Student: The target is a putative pterin-4-alpha-carbinolamine dehydratase from Acidobacteriota: MSDPLDSTQLNAALATLPGWSLQGNAIQRQFTITSFPDAVAVLTRLAFEAESVDHHPDFVLEYRRLTVRFWTHTANGVTQKDVDGARTAERLVGQYAVFEK

The starting antibody Fv is: VH: QVQLVQSGAEVKKPGASVKVSCKASGYTFTDYFMNWMRQAPGQGLEWMGWILVRNGDATYADKFQGRVTFTLDTSISTAYMELSRLRSDDTAVYYCARLPVVSDGGSSAYWGQGTLVTVSS VL: DVVMTQSPLSLPVTLGQPASISCRSSQSVADSLGLNLLHWYLQKPGQSPQLLIYLASNRASGVPDRFSGSGSGTDFTLKISRVEAEDVGVYYCMQQLEVPLTFGQGTKLEIK

Tutor: All the effects described here are computed at the interface of predicted structures, and neither structures nor outcomes are measured.

Student: Numbering sequentially along the heavy chain (HC), the light chain (LC) and the target, what does HC L52→Q do?

Tutor: Computed binding goes up sharply, and this mutant becomes the baseline. In CDR-H2, the leucine only grazes target N11, whereas glutamine forms a hydrogen bond with it. An amide can both donate and accept hydrogen bonds, so it probably suits this asparagine better than a hydrocarbon does.

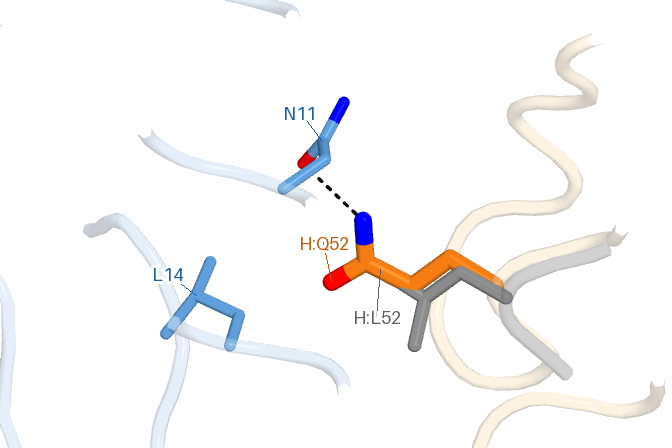
HC L52→Q beside target N11 and L14, with the old side chain in gray, the new one in orange and target residues in blue. Throughout, dashed lines are the polar contacts of just the one model drawn; only those that persist from model to model count as bonds in the text.

Student: What about HC V101→H, in CDR-H3?

Tutor: Computed binding goes down, so valine stays. Both side chains rest against target T16 and P18, and the mutant even adds a hydrogen bond from HC S103 to target E90. The contacts don't explain the drop, though a larger, more polar ring may fit this surface less well.

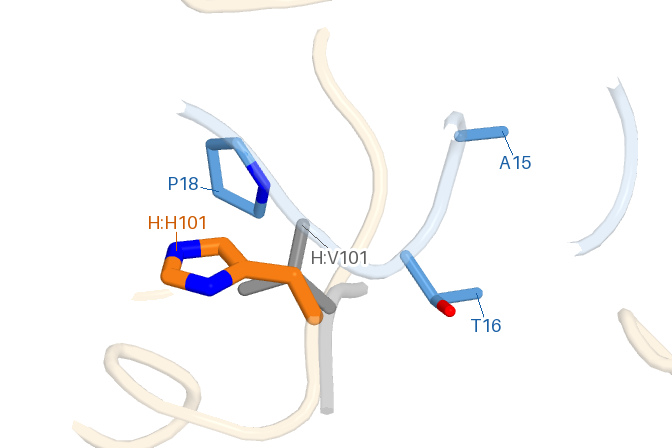
HC V101→H with target A15, T16 and P18.

Student: And HC Y32→Q, in CDR-H1?

Tutor: That sends computed binding far down. Tyrosine lies against target P18, while the glutamine mutant cannot be placed reliably, so its contacts are unknown. Aromatic rings often stack well on proline, and losing that pairing is a plausible cause. The baseline keeps tyrosine.

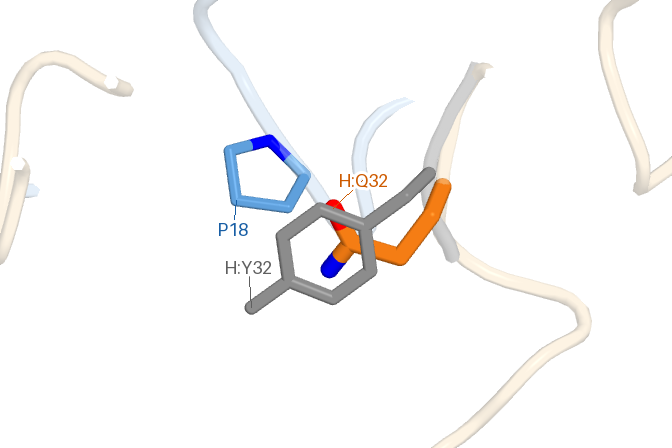
HC Y32→Q with target P18.

Student: How does HC V102→H fare?

Tutor: Computed binding goes down. This CDR-H3 valine makes a backbone-to-backbone hydrogen bond with target T16 and leans on target T16 and R87. Histidine keeps all that, adds hydrogen bonds to both residues and reaches target L17. The extra contacts don't account for the result; perhaps burying a polar ring costs more than they repay. Valine remains.

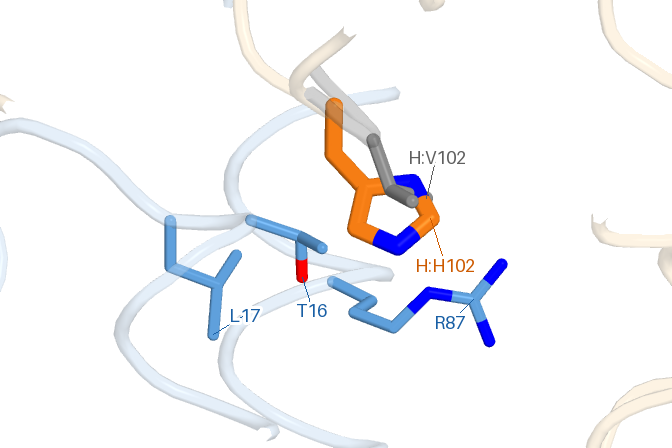
HC V102→H among target T16, L17 and R87.

Student: Further along that loop, what happens with HC G105→K?

Tutor: Computed binding goes up, and the lysine joins the baseline. Glycine has no consistent contact with the target, but lysine settles against target G94. Its neighbours shift too: HC D104 now meets target R91, while HC V102 leaves target R87 and HC S103 leaves target E90. The gain may come from longer reach or a repositioned loop, as no salt bridge appears.

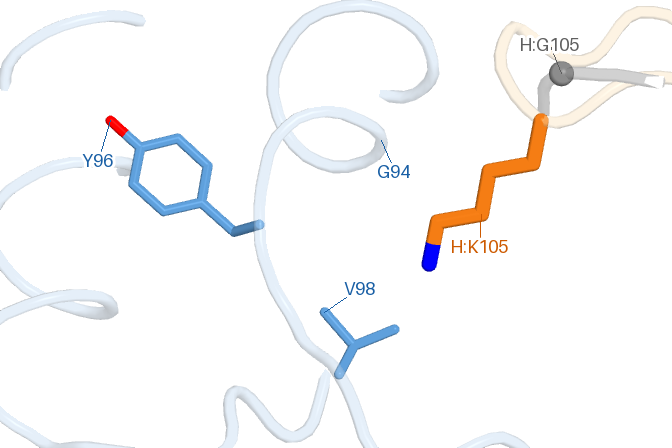
HC G105→K near target G94, Y96 and V98.

Student: What does LC V99→S do in CDR-L3?

Tutor: Computed binding holds about level, and valine is retained. It sits against target T8, whereas serine only brushes target T8 and A12. That suggests this particular contact contributes little.

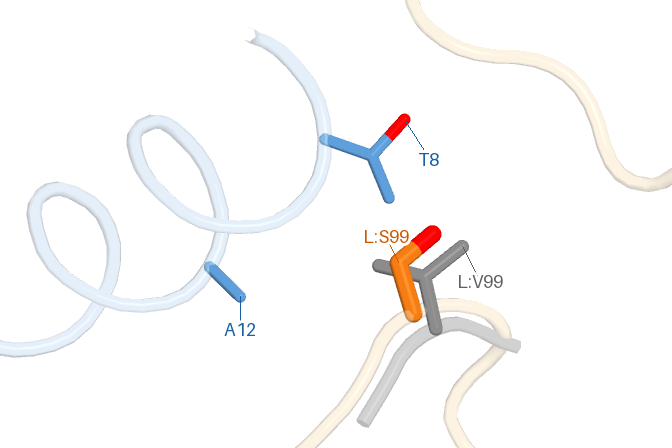
LC V99→S with target T8 and A12.

Student: And LC S32→R, in CDR-L1?

Tutor: Computed binding goes down steeply, so serine stays. Its hydroxyl is well suited to the hydrogen bonds it makes with target Q80 and D84. Arginine still touches target Q80 but makes neither bond, and LC L33 loses contact with target R87. A positive charge might look attractive near an aspartate, yet no salt bridge forms, probably because arginine is too long for this spot.

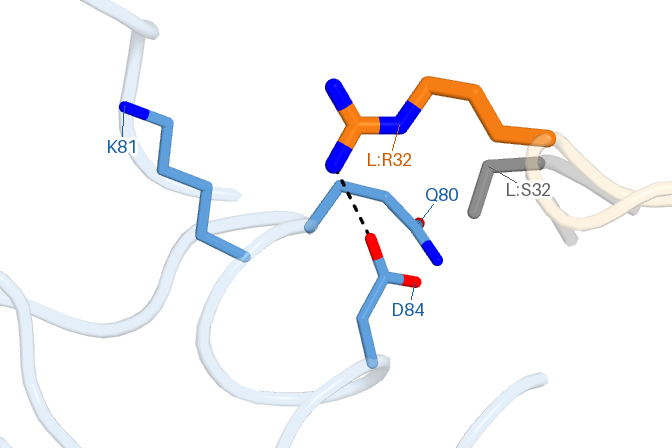
LC S32→R beside target Q80, K81 and D84.

Student: Next door, what about LC D31→Q?

Tutor: Here computed binding also goes far down. Aspartate forms a salt bridge with target R87; glutamine lies against that arginine and hydrogen-bonds to it, but has no charge. Contacts of HC D31 with target G19 and LC L33 with target R87 also disappear. A neutral partner seems a poor substitute for the charge pair, and aspartate is kept.

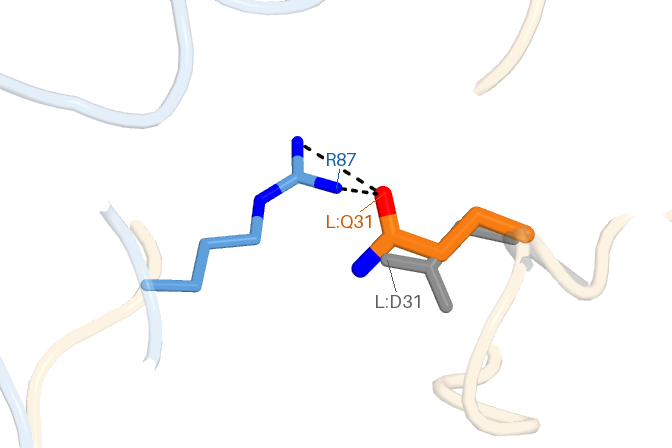
LC D31→Q with target R87.

Student: Back in CDR-H3, how does HC D104→G turn out?

Tutor: Computed binding goes up, making this the new baseline. Aspartate rests on target R91, while glycine only skims target E90, R91 and G94. However, HC V102 regains contact with target R87, and HC K105 gains a hydrogen bond to the backbone of target G94. Glycine's flexibility may let its neighbours settle more favorably.

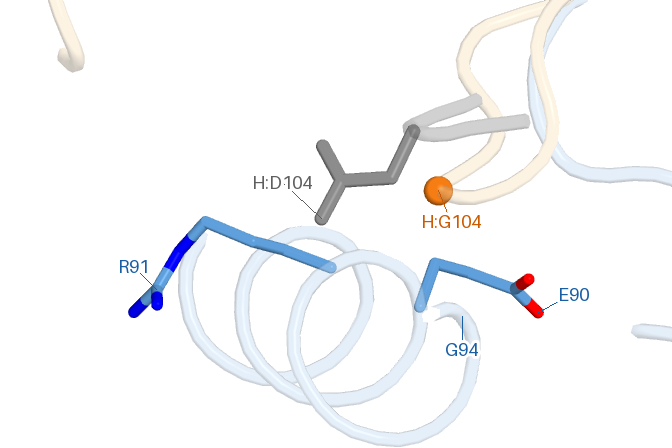
HC D104→G near target E90, R91 and G94.

Student: What is the effect of HC V101→T?

Tutor: It takes computed binding down, so valine stays again. Threonine has nearly the same shape and touches the same target residues, T16 and P18, so the contacts alone offer no explanation. Since histidine also does worse here, the position appears to prefer a nonpolar side chain.

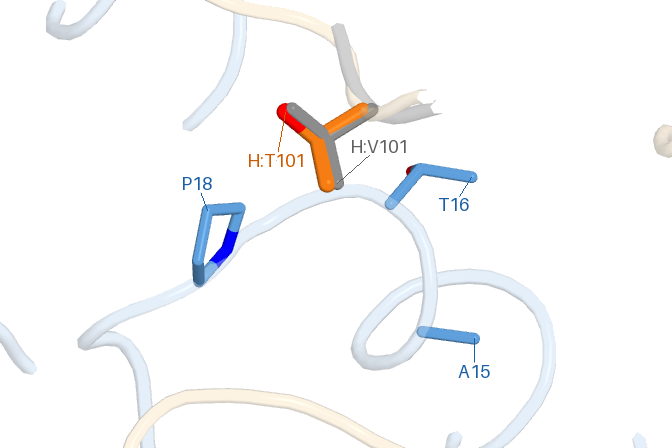
HC V101→T with target A15, T16 and P18.

Student: And LC V99→S on the present baseline?

Tutor: Computed binding is again essentially unchanged, and the mutation is not carried forward. Valine's contact with target T8 gives way to light touches on target T8 and A12. Elsewhere, HC V102 reaches target R91 and HC G104 forms a backbone-to-backbone hydrogen bond with target E90, while LC L33 leaves target R87. These shifts may be minor or may cancel.

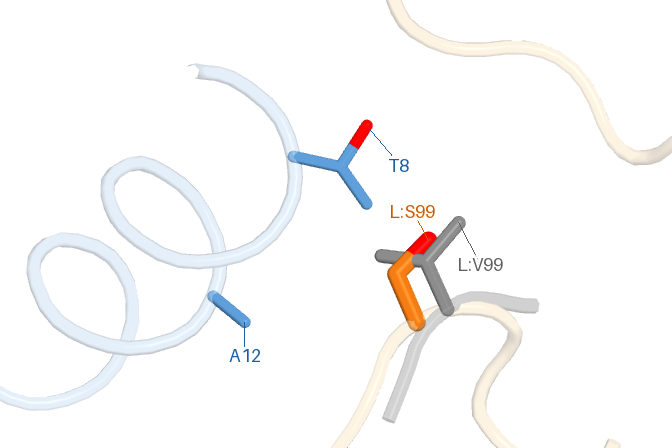
LC V99→S beside target T8 and A12.

Student: What happens with LC L33→Y, in CDR-L1?

Tutor: Computed binding goes down by a wide margin. Leucine nestles against target D84 and R87, whereas tyrosine meets target V53, D84, G85 and T88. HC V102 gains contact with target R91, and HC G104 a backbone hydrogen bond with target E90. But the hydrogen bonds from HC Q52 to target N11 and LC S32 to target Q80 are lost, HC R54 leaves target S21, and LC D31 comes close to the like charge of target D84. The bulky ring seems to shift the whole binder, and the baseline keeps leucine.

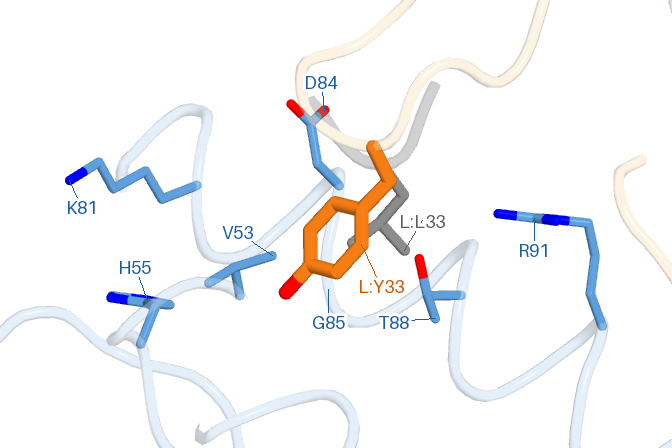
LC L33→Y, with the old binder laid onto the new pose, near target V53, D84, G85 and T88.

Student: How about HC F33→Y, in CDR-H1?

Tutor: Computed binding goes down, so phenylalanine remains. Both rings cover target N11, L14 and A15. Tyrosine adds hydrogen bonds to the side chain and backbone of target N11, but HC Q52 loses its own bond to that residue. The hydroxyl may be displacing a better partner.

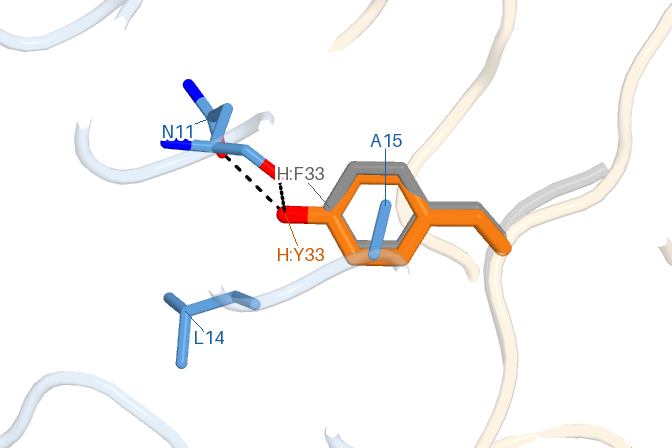
HC F33→Y with target N11, L14 and A15.

Student: In the same loop, what does HC T28→K do?

Tutor: Computed binding stays about where it is, and so threonine is kept. Either residue makes only glancing contact with K101, at the target's C-terminus. The position is probably too peripheral for the added length or charge to matter.

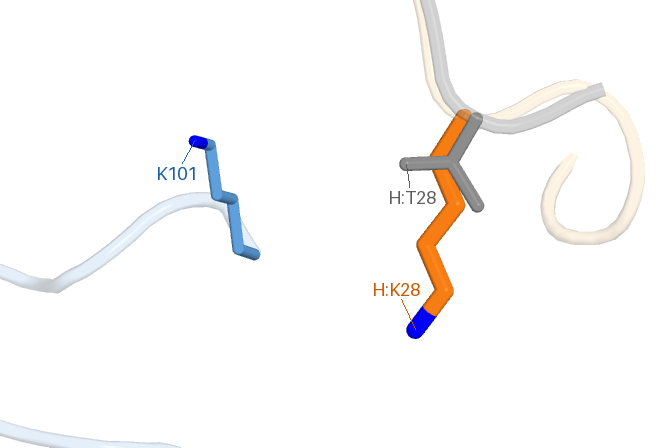
HC T28→K with target K101.

Student: And HC F33→V?

Tutor: With this mutation computed binding goes down heavily. Phenylalanine spans target N11, L14 and A15, but valine reaches only A15 of these. HC G104 gains a backbone hydrogen bond with target E90, and LC L33 loses contact with target R87. Valine is likely too small to cover this stretch of helix, so phenylalanine stays.

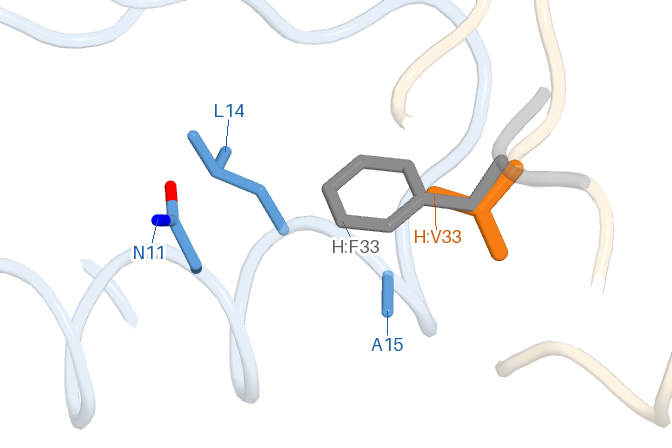
HC F33→V with target N11, L14 and A15.

Student: Which design is best overall?

Tutor: The one carrying HC L52→Q, HC D104→G and HC G105→K, whose computed binding is far above that of the start and whose interface is predicted with confidence: VH: QVQLVQSGAEVKKPGASVKVSCKASGYTFTDYFMNWMRQAPGQGLEWMGWIQVRNGDATYADKFQGRVTFTLDTSISTAYMELSRLRSDDTAVYYCARLPVVSGKGSSAYWGQGTLVTVSS VL: DVVMTQSPLSLPVTLGQPASISCRSSQSVADSLGLNLLHWYLQKPGQSPQLLIYLASNRASGVPDRFSGSGSGTDFTLKISRVEAEDVGVYYCMQQLEVPLTFGQGTKLEIK

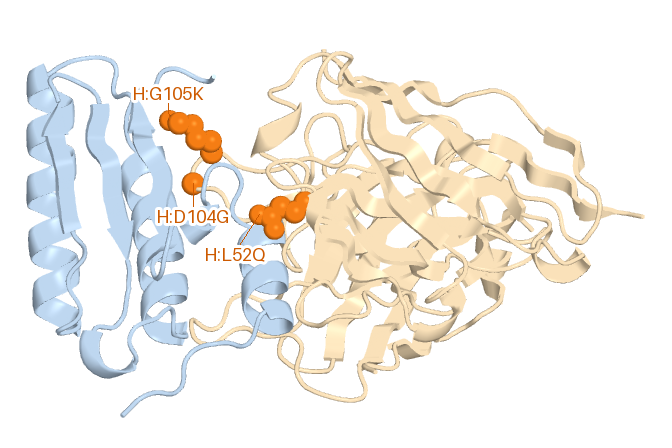
The whole final complex, with the target in pale blue, the binder in pale orange and the side chains that differ from the start as orange spheres.

Student: So what does this target want from a binder?

Tutor: Along target N11 to P18, the predictions favor aromatic and nonpolar cover with well-placed hydrogen bonds. HC F33 and HC W50 lie over the helix, and the amide of HC Q52 pairs with target N11. The ring of HC Y32 and the compact HC V101 meet target P18, while HC V102 bonds to the backbone of target T16.

Around target Q80, D84 and R87, they favor a negative charge at LC 31, a small hydrogen-bonding residue at LC 32 and leucine at LC 33. In CDR-H3, they prefer glycine at HC 104 beside lysine at HC 105, which in the final model hydrogen-bonds to the backbone of target G94 and Y96. HC 28 and LC 99 tolerate the mutations tried.

The predictions disfavor removing the rings at HC 32 or HC 33, adding a hydroxyl at HC 33, polar replacements for the CDR-H3 valines, neutralizing LC 31, and bulk at LC 32 or LC 33. Extra hydrogen bonds do not by themselves raise computed binding, so weigh each new contact against what it displaces.